# Worked Problems in Binder Design: A Minibinder against a Heme NO-Binding Domain Protein

The target is the heme NO-binding domain-containing protein from Ferrimonas.

Target sequence: MKGIVFTEFVDMVDNQFGMEVTEAMLDRVQLASGGAYTQVGDYHHGEMISLVAALADEVNVPVEQLLIAYGRTLFDRLVAVHKVELDRFSGSFDFLQQVENNIHRQVRKLYDNAQPPTFEFDSVNASTMEMRYHSHRGFGAVAEGLILRCGECFGETLSLTRTPLNEQGTEVRFVLERG

Starting binder, the first parent: GRRRRDDDDDLSPEDERRLERLFDELTESLRESRGYDYELDYREYRRMFAELRERGISAEDIYRAFRNLLWSAI

A model of the two together, with the target as the first chain:
Amino acid sequence: MKGIVFTEFVDMVDNQFGMEVTEAMLDRVQLASGGAYTQVGDYHHGEMISLVAALADEVNVPVEQLLIAYGRTLFDRLVAVHKVELDRFSGSFDFLQQVENNIHRQVRKLYDNAQPPTFEFDSVNASTMEMRYHSHRGFGAVAEGLILRCGECFGETLSLTRTPLNEQGTEVRFVLERG
Amino acid sequence: GRRRRDDDDDLSPEDERRLERLFDELTESLRESRGYDYELDYREYRRMFAELRERGISAEDIYRAFRNLLWSAI
């Protein structure tokens, strides 16, 4: 997992909960990195699990809700950082397919032997998209938050069913329905 | 075994200038990030650029991948 994922998470915590909560979260964990990240550095995804669990304990919010909130924040950051022109896409289904076809393939070049997240699109029509999310990280809740925010930014009434396909959550099925 | 010389010496002046501009663009949009160290992050970007070039990845593909680095979150 690239260090930028950790710095963006810590920044979200600082913005939403303030510096005292951020420090308390960091004090609860013993991280191999020491909690210091370079954006392009590689860090074990277990550090993110530890950080989210510590935050959950600190603010008394379930881990899954924090991961979904992080996914929503990530979408807004991605749109802002990359100056994404959403009107160049026909909707959320088109956007998510373009992310896999163009963006994820480029990011994979930064990994030696890593298996970065991937989307597979099993079925697509005007109102429904079925996709599988593959990740060593088990971060389906982050992807859920991002997908839901994507639909909102396109002005869509999007509903999502997330089904883990294994116990580890490293393979997840999403069924997206556009009303 | 042998190792490369200092990573700072491996980039052309054009690649160095372009990487600096890209990094400044990315950091402007990531400003106010807690724990951010501009000089350390730039060294890691530069080191990774040199490593990927050594693996035969084109400069354009590396710049594109760095521009999209935040997408690695999902």

Structures and outcomes alike are computed, not measured: the effects described are what a structure prediction model expects, and real binding may differ.

## The last two helices

What happens when two substitutions are made together near the end of the binder, Leu70 to His in the last helix and Ile74 to Phe at the final residue?

Prediction: this candidate is predicted to bind worse, so the parent stays. In the parent, Leu70 lies against target Ile4, Glu8, Leu74, Arg77 and Leu78, while Ile74 touches target Leu146. The model finds no reliable placement for the changed binder, so its new contacts cannot be read. Perhaps the more polar histidine gives up greasy contact that this parent relies on, but the pair does not show which substitution matters.

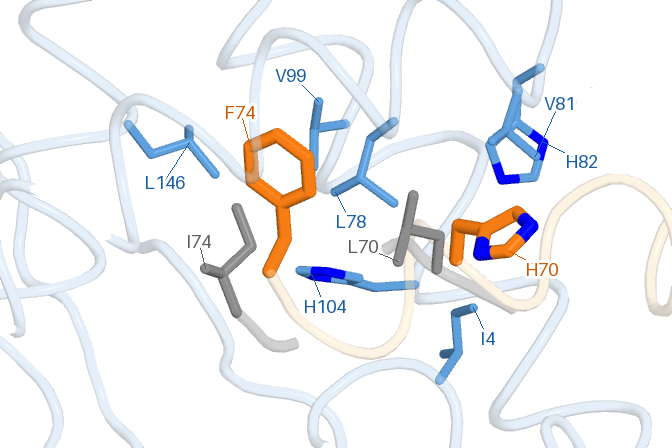
Close-up of Leu70 to His and Ile74 to Phe, with the old side chains gray, the new ones orange and target residues, including Ile4, Leu78, His82 and Leu146, blue. The close-ups each come from a single predicted structure, whose polar contacts are dashed; the text goes by what most predictions agree on, which may be fewer bonds.

Tyr45 sits in the third helix, facing target Gln39 and Val40. How does the parent respond to Tyr45 to Pro?

Prediction: computed binding goes down, and the parent is kept. Tyr45 hydrogen-bonds to target Gln39 and rests on both Gln39 and Val40. No dependable pose emerges for the proline version. A likely reason is that proline has neither the aromatic ring nor the hydroxyl that tyrosine offers here.

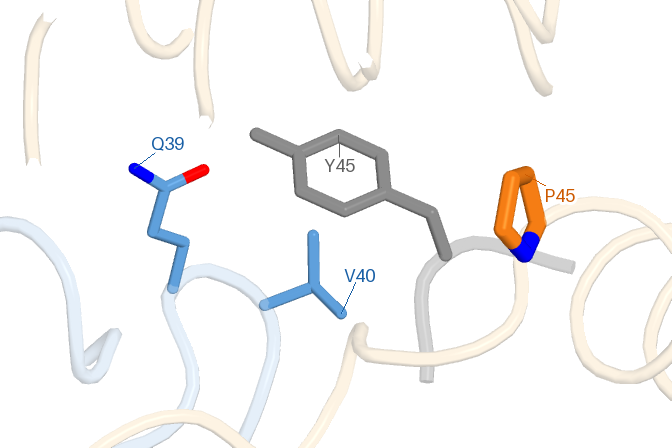
Close-up of Tyr45 to Pro, the variant laid onto the earlier design's pose, with target Gln39 and Val40.

## The second helix and the chain end

Thr27 and Ser29 are neighbors in the second helix. What do Thr27 to Ser and Ser29 to Leu do together?

Prediction: the pair is predicted to be harmful, and neither substitution is carried forward. In the parent, Thr27 has no lasting contact with the target, and Ser29 only grazes target Arg77 and Val81. The changed complex has no trustworthy pose. With so little contact to lose, the contacts do not explain the result.

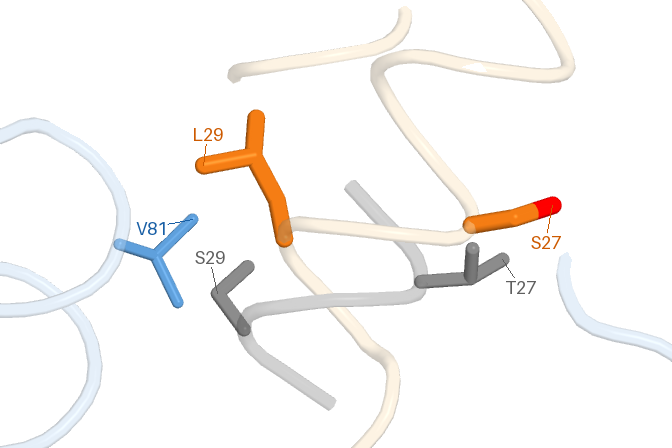
Close-up of Ser29 to Leu and Thr27 to Ser, with target Val81.

Now Ser29 to Leu is combined with Ile74 to Phe at the chain end. Does this pairing fare differently?

Prediction: no, predicted binding is weaker than the parent's, which remains in place. Ser29 makes only slight contact with target Arg77 and Val81, and Ile74 rests on target Leu146. Once more the model cannot place the candidate with confidence. The loss cannot be assigned to either residue, and the known contacts do not account for it.

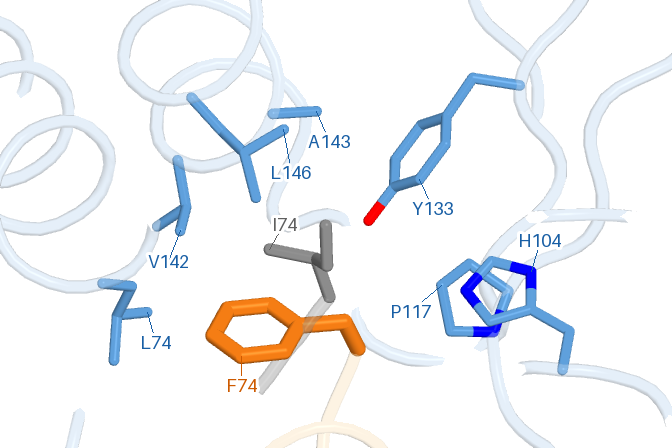
Close-up of Ile74 to Phe, with target residues including Leu74, His104, Tyr133 and Leu146.

## Two faces of the last helix, and the third helix again

Arg67 lies in the last helix, near target His82. What does Arg67 to Val do?

Prediction: computed binding goes down, so arginine stays. The parent's hydrogen bond to target His82 comes from the backbone of Arg67, not from its side chain. No convincing pose is available for the valine version. Since the recorded contact does not depend directly on the side chain, it leaves the loss unexplained.

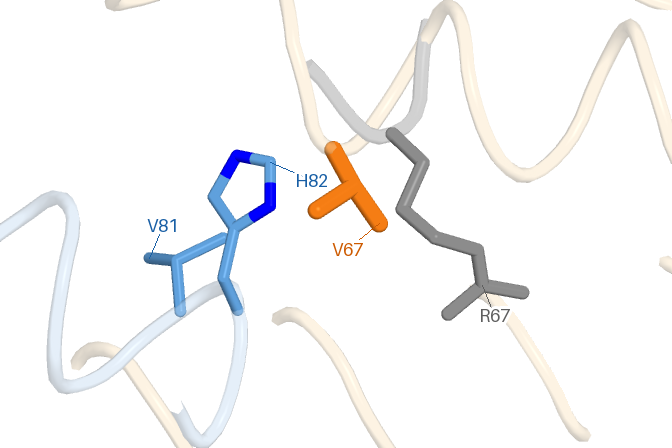
Close-up of Arg67 to Val, with target Val81 and His82.

Two residues along, Leu69 faces the target. What follows from Leu69 to Glu?

Prediction: the candidate is predicted to bind worse, and the parent stands. Leu69 nestles among target Lys2, Ile4, Gln39 and Val40. The glutamate version has no settled placement. The probable cause is a negative charge set where a greasy side chain had been meeting Ile4 and Val40.

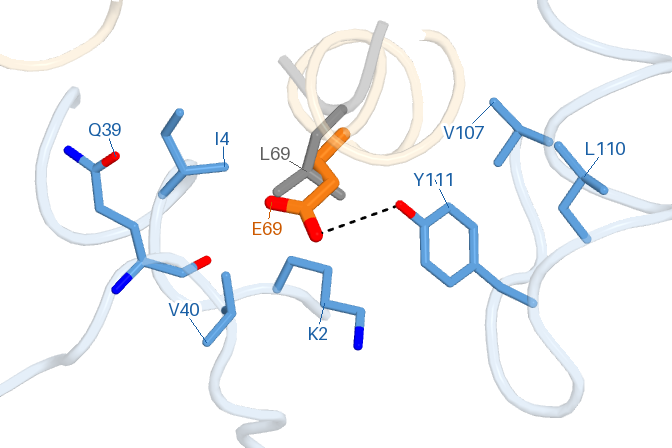
Close-up of Leu69 to Glu, with target residues including Lys2, Ile4, Gln39, Val40 and Leu110.

Back in the third helix, Tyr45 to Phe is joined by Arg55 to Pro. Can the parent absorb both?

Prediction: this pair is predicted to be harmful, and the parent is unchanged. Tyr45 hydrogen-bonds to target Gln39. Arg55 forms a salt bridge with target Asp112 and hydrogen-bonds to the backbone of target Tyr111. The new complex lacks a reliable pose. Both substitutions remove polar groups used in those contacts, which may explain the loss, though their shares cannot be separated.

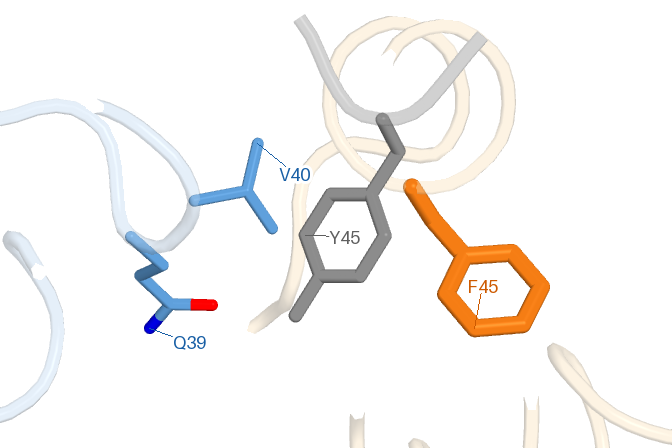
Close-up of Tyr45 to Phe, with target Gln39 and Val40.

## The loop after the second helix

Glu32 is in the loop after the second helix. What does the shorter acid bring in Glu32 to Asp?

Prediction: the substitution is predicted to be harmless, with binding about level with the parent, which is kept. Neither acid has a steady contact with the target. Elsewhere, binder Leu30 and Arg34 gain contact with target Thr7 and Glu23, while Leu52 and Ile57 lose theirs with Leu110 and Lys109. Both side chains carry the same charge and stand clear of the target, which fits the flat result.

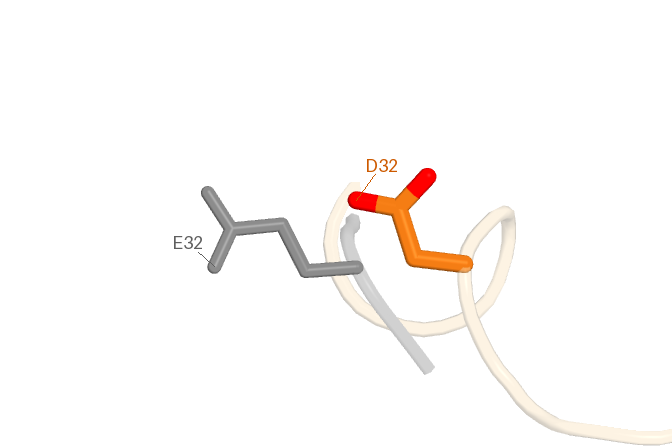
Close-up of Glu32 to Asp, where no target residue is close enough to be drawn.

Next come Leu30 to Thr, at the end of the second helix, and Gly35 to Val, in the loop. What is their joint effect?

Prediction: predicted binding is far stronger, and both substitutions enter the new parent. Leu30 had only brushed the target; Thr30 now rests on target Thr7. Gly35 had no steady contact, whereas Val35 packs against target Val10, Leu26, Gly35 and Tyr37 and pairs with Tyr37 backbone to backbone. Some contacts with target Lys109 disappear. The new greasy contact made by Val35 is a plausible source of the gain, but the two substitutions are not tested apart.

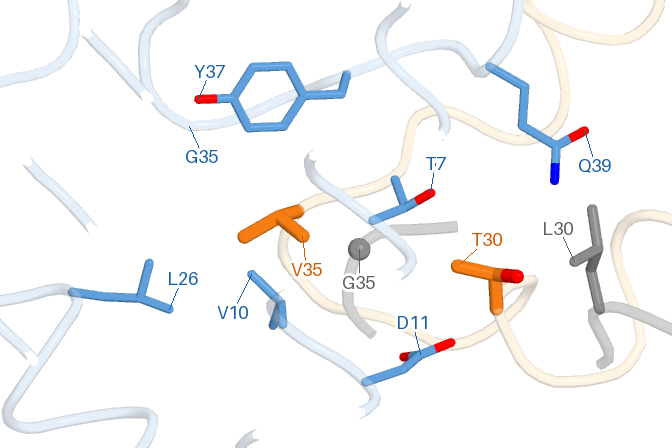
Close-up of Gly35 to Val and Leu30 to Thr, with target residues including Thr7, Val10, Leu26, Tyr37 and Gln39.

## The third helix and the chain end

In this new parent, Glu44 of the third helix lies on target Val40. What does Glu44 to Gln change?

Prediction: computed binding goes up, and Gln44 joins the parent. The side chain keeps its contact with target Val40 and adds packing and a hydrogen bond with target Thr38. The inference is that a neutral amide suits this polar spot better than a charged acid.

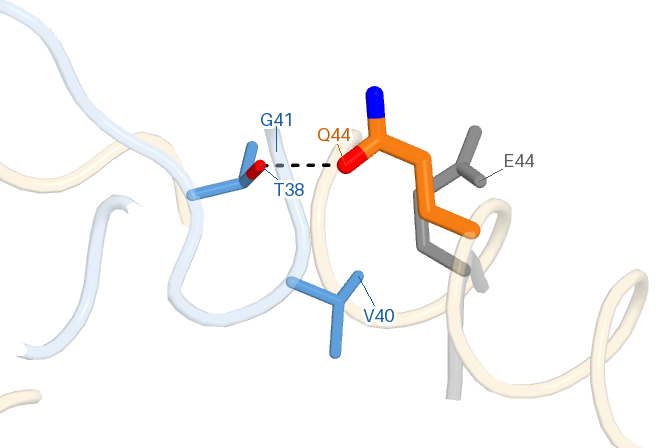
Close-up of Glu44 to Gln, with target Thr38, Val40 and Gly41.

Leu70 to His and Ile74 to Phe now return as a pair, in a parent that carries Thr30, Val35 and Gln44. Is the answer the same as before?

Prediction: this time the pair is predicted to be helpful, a plain gain, and both residues are carried forward. Leu70 gives up contacts with target Glu8, Leu74 and Leu78; His70 keeps Ile4 and adds hydrogen bonds to target Gln39 and His82. Phe74 packs on target Val5, Leu74 and Leu78, and its backbone hydrogen-bonds to Tyr133. The new polar and aromatic contacts may outweigh the lost leucine packing. Why the same pair fails in the first parent remains unclear, since no reliable pose exists there for comparison.

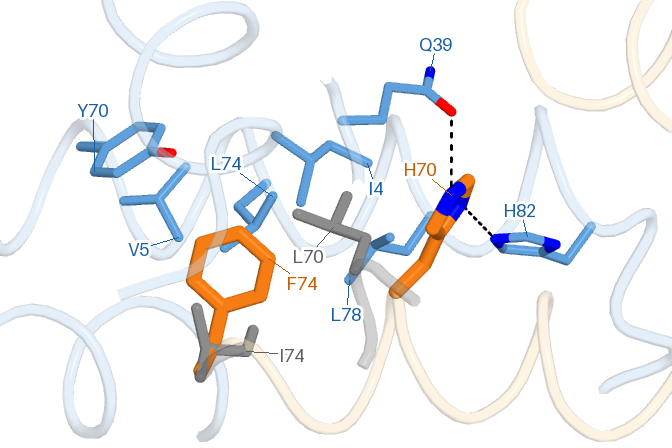
Close-up of Ile74 to Phe and Leu70 to His, with target residues including Val5, Gln39, Leu74, Leu78 and His82.

## Around target Thr38 and Gln39

Thr30 to Ser trims a side chain in the second helix, while Leu40 to Glu adds a charge in the third. How does the pair fare?

Prediction: the candidate is predicted to bind worse than the parent, which stays. Thr30 packs on target Thr7 and Gln39 and hydrogen-bonds to Gln39; Ser30 hydrogen-bonds to both but loses the packing. Residue 40 touches target Thr38 either way. Serine's missing methyl group may contribute, though Glu40 could equally be responsible.

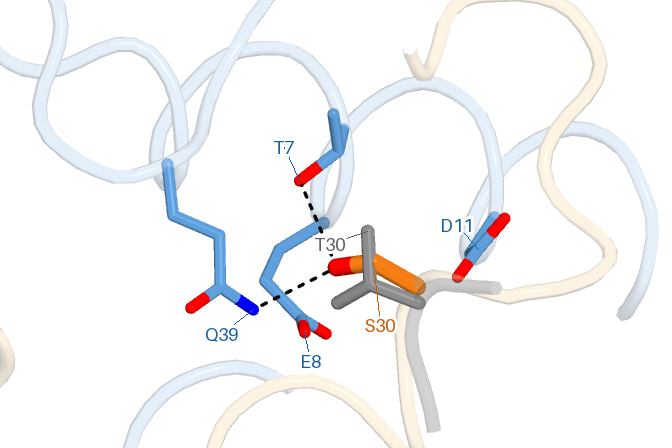
Close-up of Thr30 to Ser, with target Thr7, Glu8, Asp11 and Gln39.

What if Asp41 to Ala, in the third helix, is combined with Arg67 to Val, in the last?

Prediction: predicted binding is far weaker, and neither substitution is kept. Asp41 packs on target Thr38 and Gln39 and hydrogen-bonds to the backbone of Gln39; Ala41 retains only the contact with Thr38. Both Arg67 and Val67 pack on target His82. Losing the polar group of Asp41 is a reasonable suspect, but Arg67 to Val also does badly alone in the first parent, so the blame stays shared.

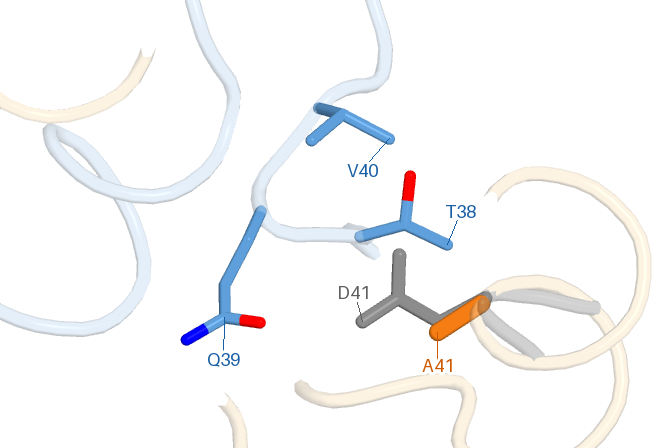
Close-up of Asp41 to Ala, with target Thr38, Gln39 and Val40.

## The loop, the second helix and the edge of the last helix

Asp37 to Asn, in the loop, is paired with Ala65 to Ile, in the last helix. Does the larger side chain at 65 pay off?

Prediction: computed binding hardly moves, so the parent is retained. Residue 37 keeps its backbone pairing with target Tyr37. Ala65 barely reaches the target, while Ile65 packs on target Leu110 and Tyr111. Meanwhile, binder Leu69 and Ala73 lose contact with target Lys2. That exchange may be why the added bulk brings no visible gain.

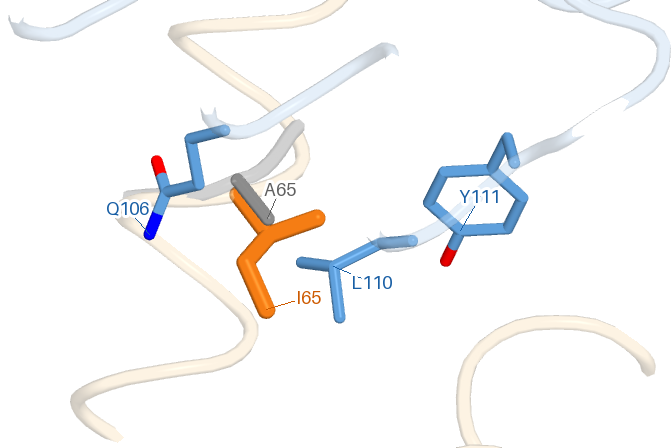
Close-up of Ala65 to Ile, with target Gln106, Leu110 and Tyr111.

Thr27 to Ser is now tried alone. How much can one methyl group matter at a residue that only skims target Gln39?

Prediction: a great deal, it seems, since the substitution is predicted to bind far worse, and threonine stays. Residue 27 itself touches Gln39 just as lightly as before. Around it, Leu26, Thr30 and Tyr45 all lose hydrogen bonds to Gln39, while Asp41 gains one. Those losses agree with the direction of the result, but nothing at residue 27 explains its size.

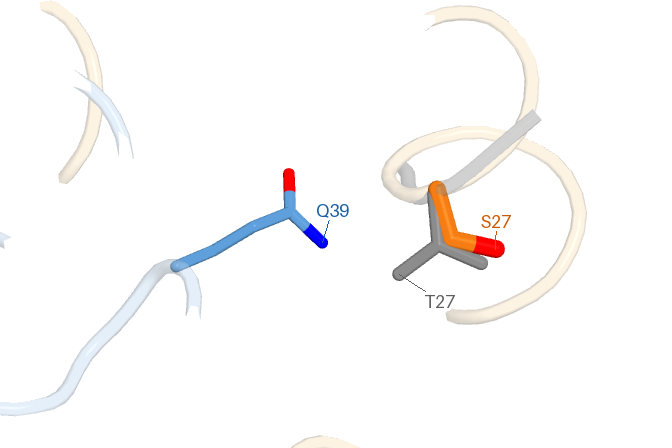
Close-up of Thr27 to Ser, with target Gln39.

What do Gln44 to Thr, in the third helix, and Ala65 to Val, in the last, do together?

Prediction: computed binding goes down, and the parent stands. Gln44 hydrogen-bonds to target Thr38 and to the backbone of target Gly41; Thr44 loses both bonds and packs on Val40 instead. Val65 gains contact with target Leu110 and Tyr111. The shorter side chain at 44 may cost more than the added bulk returns, though the pair cannot prove it.

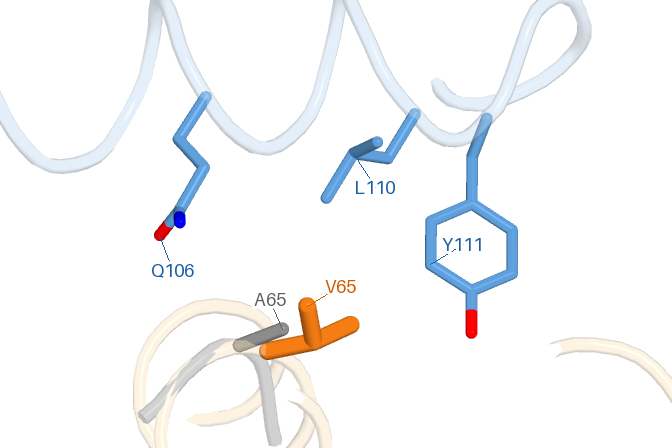
Close-up of Ala65 to Val, with target Gln106, Leu110 and Tyr111.

Asp37 to Asn is next made by itself. Does removing the loop's negative charge matter?

Prediction: it is predicted to be harmless, leaving binding about the same, and Asp37 is retained. The backbone pairing with target Tyr37 is present before and after. Because that contact does not use the side chain, a neutral result is unsurprising.

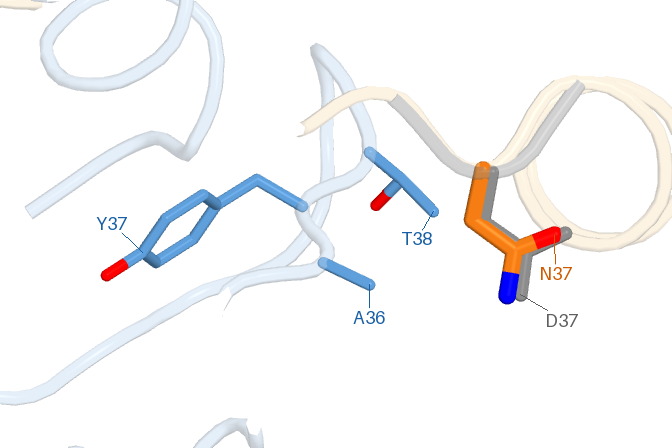
Close-up of Asp37 to Asn, with target Ala36, Tyr37 and Thr38.

Val35 fills a greasy spot in the target. What does the larger, more polar ring of Val35 to Tyr do there?

Prediction: the candidate is predicted to bind worse, and valine stays. Tyr35 keeps target Val10 and Leu26 and gains Thr22 and Glu23, including a hydrogen bond to Glu23. It loses packing on target Thr7, Gly35 and Tyr37, and binder Arg34 loses its salt bridge with target Asp14. Tyrosine's size is probably the problem, displacing contacts that compact valine allows.

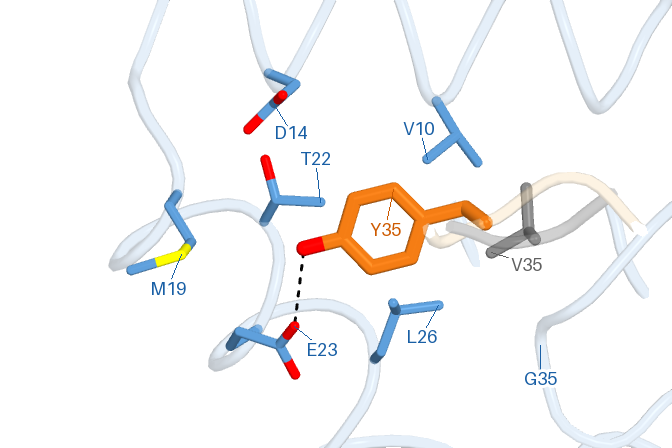
Close-up of Val35 to Tyr, with target residues including Val10, Asp14, Glu23, Leu26 and Gly35.

The overall best is therefore the parent carrying Thr30, Val35, Gln44, His70 and Phe74. It is predicted to bind far better than the starting binder.

Final binder: GRRRRDDDDDLSPEDERRLERLFDELTESTRESRVYDYELDYRQYRRMFAELRERGISAEDIYRAFRNLHWSAF

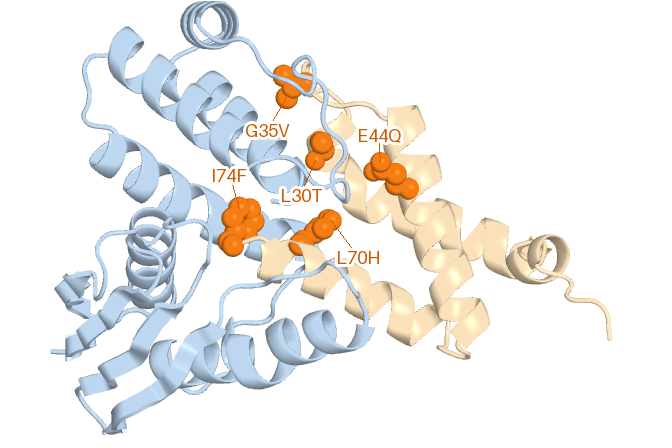
The whole final complex, with the target pale blue, the binder pale orange and the side chains that differ from the start shown as orange spheres.

## What this target wants from a binder

The predictions favor a compact greasy side chain at binder position 35, against target Val10, Leu26 and Tyr37. Valine does better there than tyrosine. Its arrival with Thr30 brings a large gain, though the share of each is unknown.

Around target Thr38, Gln39 and Val40, they favor polar side chains that also pack. Gln44 is better than glutamate when tested alone, and threonine there is part of a losing pair. Tyr45 is worth keeping: proline alone is worse, and phenylalanine fails alongside a second substitution. Asp41 and Thr30 also look valuable, on evidence from pairs only. Thr27 deserves to stay despite its faint contact, for reasons the contacts do not reveal.

On the last helix, Leu69 should remain greasy, since glutamate does worse. Arg67 is also best left alone. His70 and Phe74 help as a pair in the improved parent but not in the first, so their value depends on the rest of the binder. Trp71 packs on several target residues, including Phe75, Leu78, His82 and Phe95, and Arg34 forms salt bridges with target Asp14 and Glu23. Neither is tested by substitution, so keeping them is a cautious choice.

Positions 32 and 37 tolerate the small changes tried. Extra bulk at 65 brings no demonstrated benefit, and leucine at 29 appears only in losing pairs. The main things to avoid are a charge in place of Leu69, proline in place of Tyr45, and an oversized ring at 35.